The site on this Pseudomonas toxin, a type II toxin-antitoxin mRNA interferase of the RelE/StbE family, posed a mixed chemical problem. It set an exposed strand edge, with backbone groups available for hydrogen bonding, beside aromatic rings and charged side chains. An antibody Fv had to cover the greasy parts without leaving buried polar groups unpaired.

The target sequence was: MFKIQTTEQFRADFRLQLSRGPDLAAFKDVVRHLEKQLPLPPRHCDGQLVGAPGRWCCLVSYDWWLIYQCDIRAGAITLEQTGPHSYLFE

The starting Fv was: VH: QVQLVQSGAEVKKPGSSVKVSCKASGYTSPYDFISWVRQAPGQGLEYLGIIMPGFRMANYNEKFKGRVTITADKSTSTAYMELSSLRSEDTAVYYCARGVLGFYGGPWSNDVWGQGTMVTVSS VL: DVVMTQSPLSLPVTLGQPASISCRSSQSVPDDDDDNYPYWFQQRPGQSPRRLIYEDSNRDSGVPDRFSGSGSGTDFTLKISRVEAEDVGVYYCMQSVGSQQTFGQGTKLEIK

This is the structural model for those sequences.
Amino acid sequence: MFKIQTTEQFRADFRLQLSRGPDLAAFKDVVRHLEKQLPLPPRHCDGQLVGAPGRWCCLVSYDWWLIYQCDIRAGAITLEQTGPHSYLFE
Amino acid sequence: QVQLVQSGAEVKKPGSSVKVSCKASGYTSPYDFISWVRQAPGQGLEYLGIIMPGFRMANYNEKFKGRVTITADKSTSTAYMELSSLRSEDTAVYYCARGVLGFYGGPWSNDVWGQGTMVTVSS
Amino acid sequence: DVVMTQSPLSLPVTLGQPASISCRSSQSVPDDDDDNYPYWFQQRPGQSPRRLIYEDSNRDSGVPDRFSGSGSGTDFTLKISRVEAEDVGVYYCMQSVGSQQTFGQGTKLEIK
Repeated sequence: MFKIQTTEQFRADFRLQLSRGPDLAAFKDVVRHLEKQLPLPPRHCDGQLVGAPGRWCCLVSYDWWLIYQCDIRAGAITLEQTGPHSYLFE
Repeated sequence: QVQLVQSGAEVKKPGSSVKVSCKASGYTSPYDFISWVRQAPGQGLEYLGIIMPGFRMANYNEKFKGRVTITADKSTSTAYMELSSLRSEDTAVYYCARGVLGFYGGPWSNDVWGQGTMVTVSS
Repeated sequence: DVVMTQSPLSLPVTLGQPASISCRSSQSVPDDDDDNYPYWFQQRPGQSPRRLIYEDSNRDSGVPDRFSGSGSGTDFTLKISRVEAEDVGVYYCMQSVGSQQTFGQGTKLEIK
């Protein structure tokens, strides 16, 4: 089981995302897969961030993305940012 | 109508690298993706990898891990595929293809294809 | 790893006759009601591939209605109701699992 860690930025992002009434069951399922190092189901559209080794992006649910760092050596997943595409990438 | 125009044919020596460009014209979306697919002479289609420029997110076929780098320049609507450590087996036509991912995920459907770029690897 | 297996690999057909191309995925269909049927591409001699069919037998713009796709689970079919000379080429099925695309080997359609 990998340790799940969060950044201050993620916690702020998540609080804002909660105000949008999001699909929390989908989020918990994504985190469970990451914690167990299981492949994400294809609907989550995961991919690597260009130029950022070990950083990943996945779709939690409708226009809700999660950016995380996977550190295999440390056995840890760090949740770094989350929110709609426009919030994260624009 | 989206159109994809690729860079011209290249002849390369083994051990070198090649970088193929794919310029999109027409409508763009932050959810656009560009996939890269190659076809060796007389062979079928082989997926190399994909990029979503609006997310700076890329994925690769594990077979090519470490040799393929896919990038994009959003300001010019151009995607690039670089294949390093070229071998004669890399001789193929390299295609880019485009589609638009839905807000709920999928489909990765290659709606539009570029004209292809012949890359020949020989001594 | 997903494997897409096409049958037949070579398909000689008399003009005006029907043609049928099968595609089988090695991986079970995901348990979502919106499971993707494969995509079908046509590659005419000397040309880039062209998408014919997407999801649930939808034809792309400009694809004649003599082309139809069907199937479920792991077994899919492309049919051409009346083959014309312009249909000569290689036909590929494709399935994506996430962003990972897997093509069948191709079926070469030729006129007898």

Residues are numbered sequentially along each chain, not by an antibody scheme. All structures and binding effects were computed rather than measured.

In the starting model, heavy CDR-H2 ran along the strand edge, pairing its backbone with target Gln48 and Val50. Heavy Tyr31 and Phe55 gathered around target Trp65 and His85, CDR-H3 reached target Cys45, Tyr62 and Asp63, and light Val97 rested on target Pro42.

The heavy F55Y mutant seemed, in the prediction, to bind far less strongly than this initial baseline. Heavy Phe55 had nestled against target Trp65, His85 and Phe89, whereas the tyrosine version could not be placed reliably. The added hydroxyl may have found neither room nor a partner among those rings.

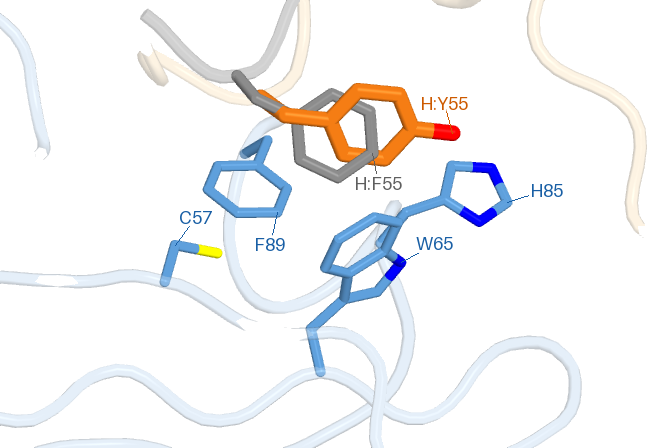
Heavy F55Y is shown with the old side chain in gray, the new one in orange, and target Cys57, Trp65, His85 and Phe89 in blue. Here and below, any dashes link polar atoms that lie close in one sampled model; the discussion ignores those that don't recur across predictions.

With heavy F103Y, predicted binding came out stronger than for the baseline. Either ring lay against target Tyr62 and Asp63, with the same main-chain hydrogen bond to Asp63. A hydroxyl plausibly suited this more polar neighbourhood, but the contacts did not explain the gain. The swap was kept.

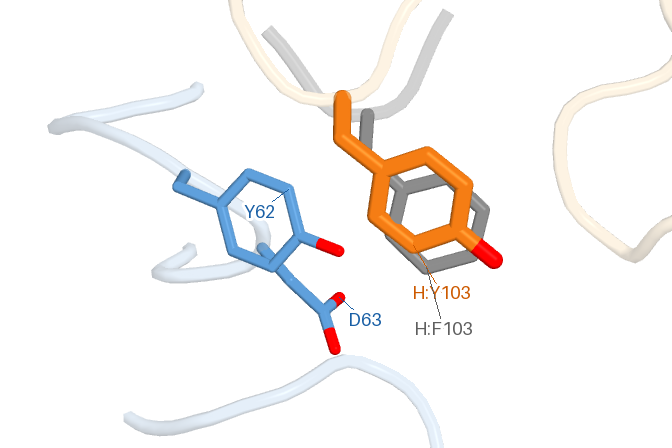
Heavy F103Y is shown beside target Tyr62 and Asp63.

Consider heavy R56G/A58I, which improved modelled binding and became the baseline. The backbone bonds from heavy 56 to target Val50 and from heavy 58 to target Gln48 survived, and Ile58 added side-chain packing against both residues. Heavy Tyr31 also regained contact with target His85, and light Val97 with target Pro42. Isoleucine favors extended backbones and offers more nonpolar surface than alanine, so it may have reinforced the strand pairing, although removing the arginine could also have helped.

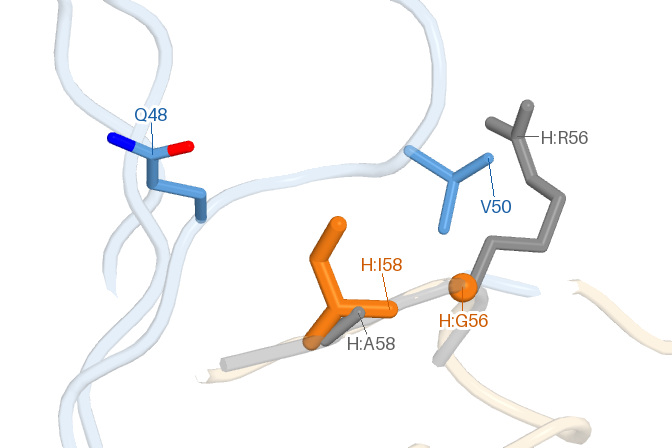
Heavy R56G/A58I is shown with target Gln48 and Val50.

Heavy M57Y/Y104W appeared highly detrimental to predicted binding. In the baseline, heavy Met57 lay over target Gly47 and Cys57, and heavy Tyr104 leaned on target Tyr62. The mutant gave no trustworthy arrangement of the complex. Either bulkier side chain might have crowded its neighbours, and both were discarded.

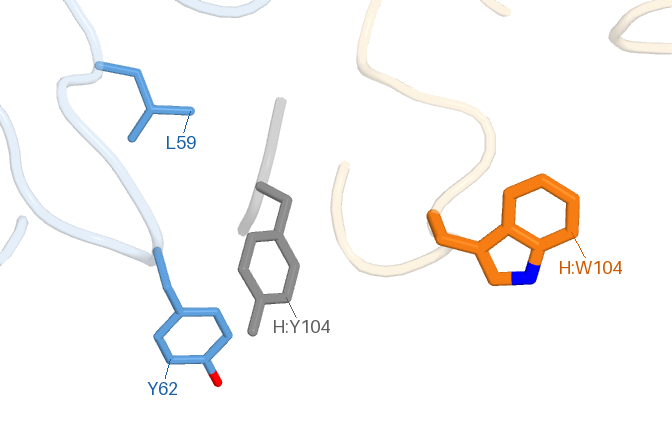
Heavy Y104W is overlaid on the baseline pose near target Leu59 and Tyr62.

The heavy G54Y/light V97I mutant seemed to bind much more weakly than the baseline in the calculation, and its placement was uncertain. Heavy Gly54 had only grazed target Phe89, while light Val97 had sat on target Pro42. Glycine permits turns that other residues resist, so tyrosine may have distorted CDR-H2, but the light-chain swap could not be cleared of blame.

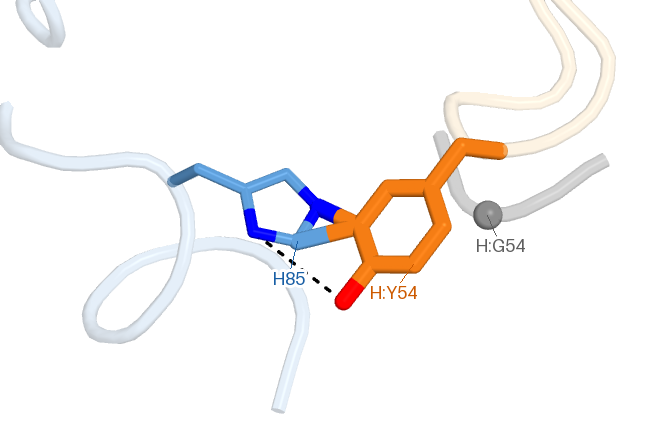
Heavy G54Y is shown next to target His85.

With heavy Y31E/light D34E, computed binding came out far weaker, and no convincing complex emerged. Heavy Tyr31 had hydrogen-bonded to target Asp63 and Trp65 while pressing its ring against Trp65 and His85. Light Asp34 had made no consistent contact. Suspicion therefore fell on the heavy swap, which removed the ring and put an acid near target Asp63, though this pair alone could not establish that.

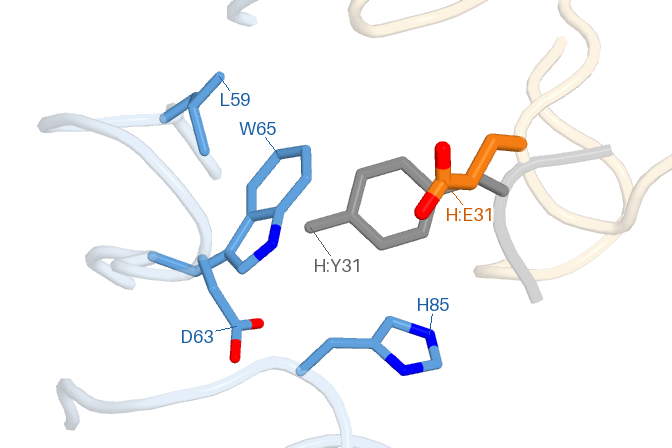
Heavy Y31E is shown among target Leu59, Asp63, Trp65 and His85.

Take heavy F55Y/Y104L, which sharply worsened predicted binding and left the binding geometry unresolved. It altered both the ring facing target Trp65, His85 and Phe89 and the one touching target Tyr62. Since F55Y alone had already fared badly, it could have accounted for the loss, and little could be learned about leucine at heavy 104.

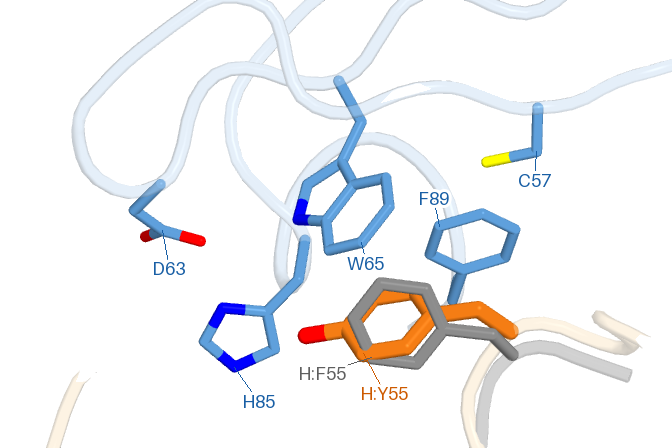
Heavy F55Y is overlaid on the baseline pose with target Cys57, Asp63, Trp65, His85 and Phe89.

Heavy M57I appeared very damaging to modelled binding. The methionine had fitted against target Gly47 and Cys57, and with isoleucine the Fv found no dependable position. Because hydrophobicity was preserved, shape was the likelier issue. A slender, flexible chain can lie close to a glycine backbone where a branched one may not fit.

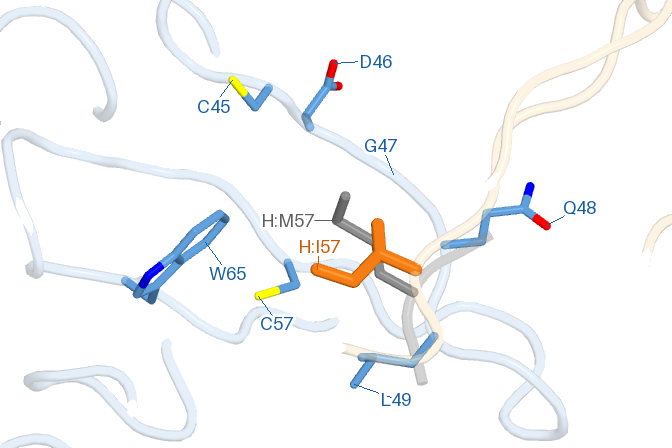
Heavy M57I is shown with the target stretch from Cys45 to Leu49, plus Cys57 and Trp65.

It seemed from the prediction that the heavy Y31D mutant bound far less strongly than the baseline. No reliable structure resulted, but this time the loss belonged to heavy 31 alone. Aspartate was probably too short to reproduce the tyrosine's hydrogen bonds, lacked a ring to lay against target Trp65 and His85, and, like glutamate, risked repelling target Asp63.

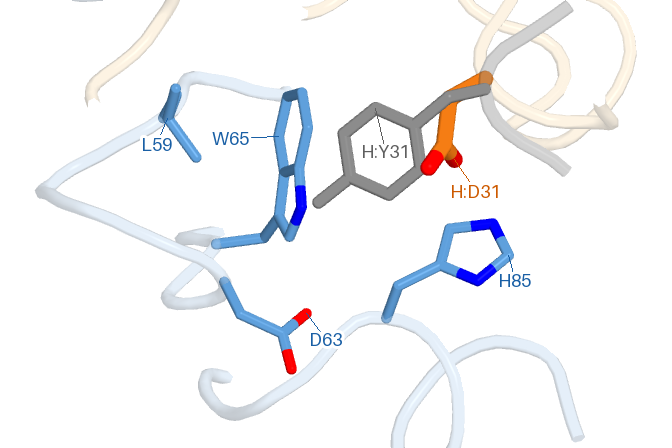
Heavy Y31D is shown among target Leu59, Asp63, Trp65 and His85.

With heavy Y104D/W108I, expected binding fell well below the baseline, and the complex was poorly defined. The swaps removed the CDR-H3 rings that had covered target Tyr62 and Cys45, respectively. Lost packing or a changed loop shape could have been responsible, with neither position singled out.

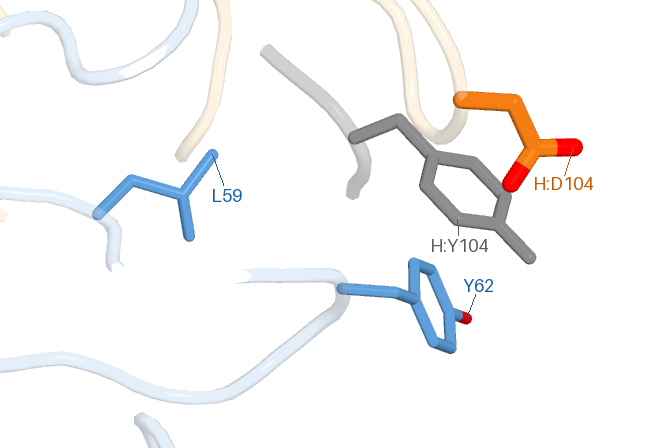
Heavy Y104D is shown near target Leu59 and Tyr62.

Consider heavy M57F/G106M, which greatly weakened predicted binding and yielded no credible pose. Heavy Met57 had covered target Gly47 and Cys57, while heavy Gly106 had merely brushed target Cys45. A side chain at 106 might have disturbed CDR-H3. Still, tyrosine, isoleucine and phenylalanine at heavy 57 had now all accompanied large losses, consistent with a need for methionine's pliability.

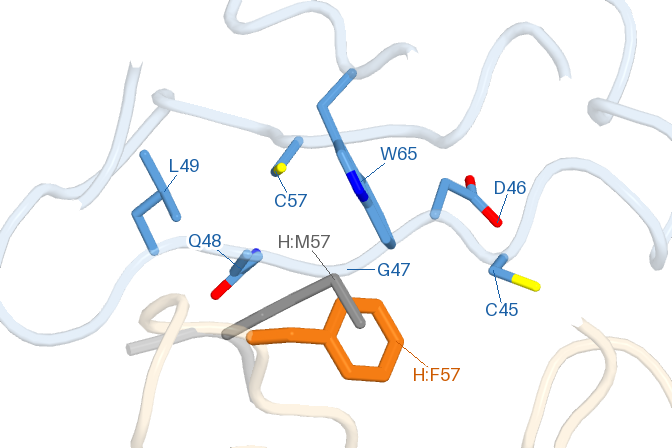
Heavy M57F is overlaid on the baseline pose beside target Cys45 to Leu49, Cys57 and Trp65.

Heavy F55L/light D33Y appeared beneficial to computed binding and was carried forward as the baseline. Heavy Leu55 held on to target Trp65 and Phe89 but gave up His85, which heavy Tyr103 now reached. Light Asp33 had lacked a stable partner, whereas Tyr33 lay against target Pro42 and Arg43. Leucine kept the aromatic patch in nonpolar company, and a tyrosine face is well suited to proline and arginine, so either swap or both could have supplied the gain.

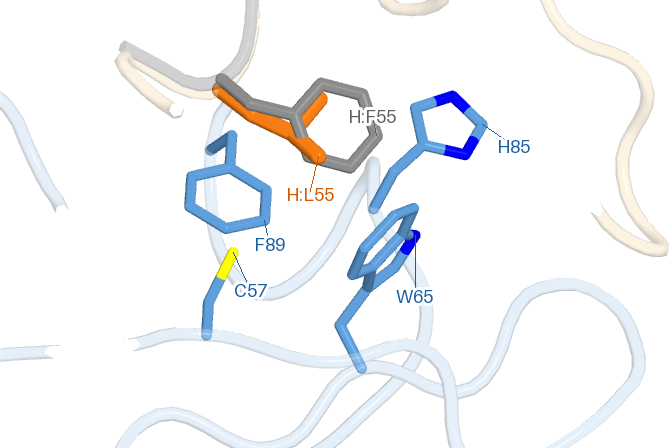
Heavy F55L is shown with target Cys57, Trp65, His85 and Phe89.

The heavy M52Y mutant seemed, as modelled, to bind far less strongly than the new baseline. Heavy Met52 had made no persistent target contact. The tyrosine reached target Cys45, and light Asp35 gained a salt bridge, packing and a backbone hydrogen bond with target Arg43. However, heavy Trp108 lost target Cys45, light Tyr33 lost Arg43, and light Val97 lost Pro42. The new ring apparently displaced established packing that was worth more than the contacts it brought.

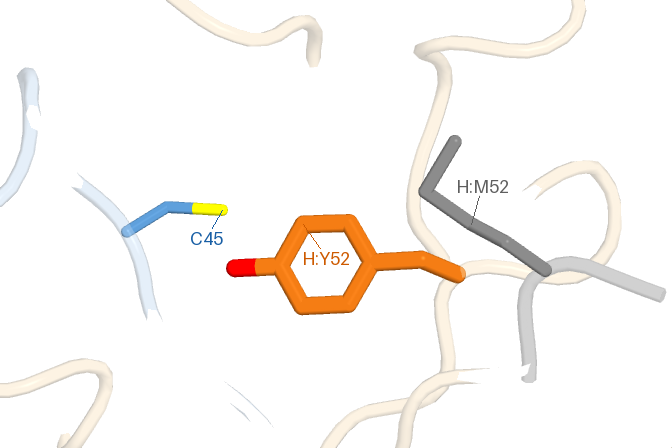
Heavy M52Y is shown beside target Cys45.

With heavy L55P, predicted binding came out much weaker than for the baseline. Proline retained target Phe89 but let go of Trp65. Heavy Tyr31 lost its hydrogen bond to target Trp65, heavy Ile58 its packing against Gln48, and heavy Tyr103 its backbone bond to Asp63. New contacts from heavy Met52 to target Trp65 and heavy Met57 to target Asp46 did not compensate. Proline's constrained backbone probably reshaped the turn and shifted the neighbouring loops on the target.

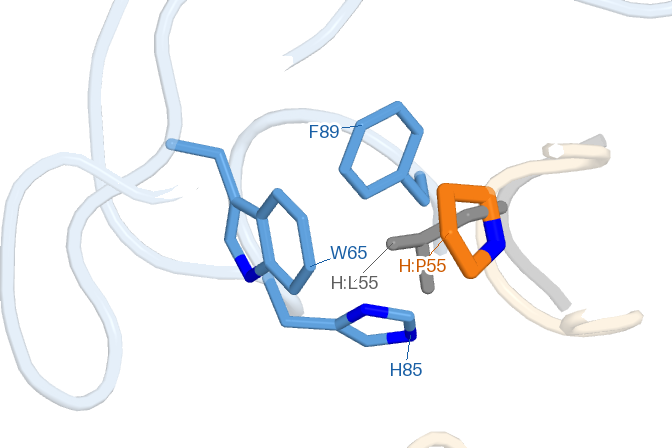
Heavy L55P is shown with target Trp65, His85 and Phe89.

Take heavy L55F/G56R, which restored the starting residues at both positions and severely worsened modelled binding. Heavy Phe55 recovered target His85, and heavy Arg56 added packing against target Val50 while keeping its backbone bond. Yet heavy Tyr31 and Tyr103 both came away from target His85, and light Tyr33 from target Arg43. This suggested that heavy Leu55, Gly56 or both had helped by letting the rest of the Fv settle closer.

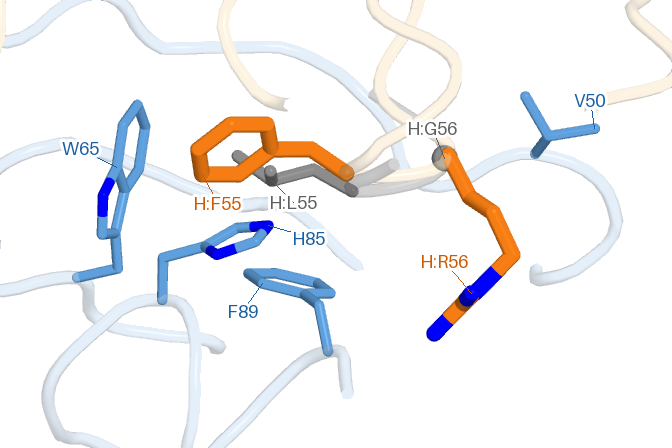
Heavy L55F/G56R is shown with target Val50, Trp65, His85 and Phe89.

The best design overall carried heavy F55L/R56G/A58I/F103Y and light D33Y. It was predicted to bind far better than the start, through a confidently modelled interface that also included a salt bridge from light Asp32 to target Arg43.

Its sequence was: VH: QVQLVQSGAEVKKPGSSVKVSCKASGYTSPYDFISWVRQAPGQGLEYLGIIMPGLGMINYNEKFKGRVTITADKSTSTAYMELSSLRSEDTAVYYCARGVLGYYGGPWSNDVWGQGTMVTVSS VL: DVVMTQSPLSLPVTLGQPASISCRSSQSVPDDYDDNYPYWFQQRPGQSPRRLIYEDSNRDSGVPDRFSGSGSGTDFTLKISRVEAEDVGVYYCMQSVGSQQTFGQGTKLEIK

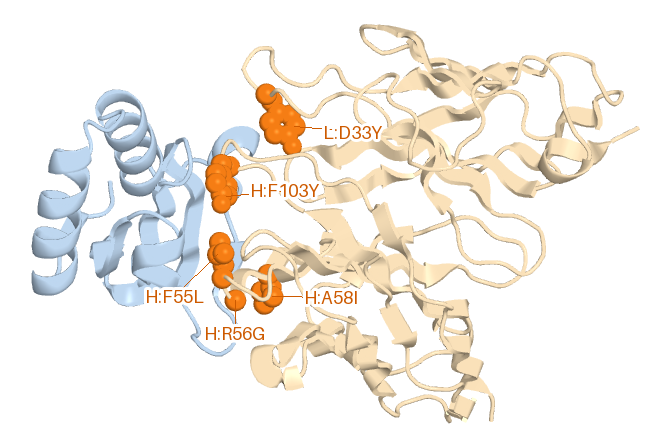
The whole final complex is shown with the target in pale blue, the Fv in pale orange, and the side chains that differ from the start as orange spheres.

Taken together, the predictions favored a binder that paired CDR-H2 with the target strand at Gln48 and Val50, using the combination of heavy Gly56 and Ile58, with flexible heavy Met57 lying over target Gly47 and Cys57. The target's aromatic patch was best served by a modest nonpolar side chain at heavy 55 and by tyrosine at heavy 31, which supplied both a ring and hydrogen bonds. Tyrosine was preferred to phenylalanine at heavy 103, beside target Tyr62 and Asp63. Less certainly, since they were only changed in pairs, the predictions favored rings at heavy 104 and 108, and light Tyr33 and Val97 around target Pro42 and Arg43. They disfavored acids at heavy 31, tyrosine or proline at heavy 55, branching and probably rings at heavy 57, and added bulk, as at heavy 52, that won a local contact at the expense of the surrounding fit.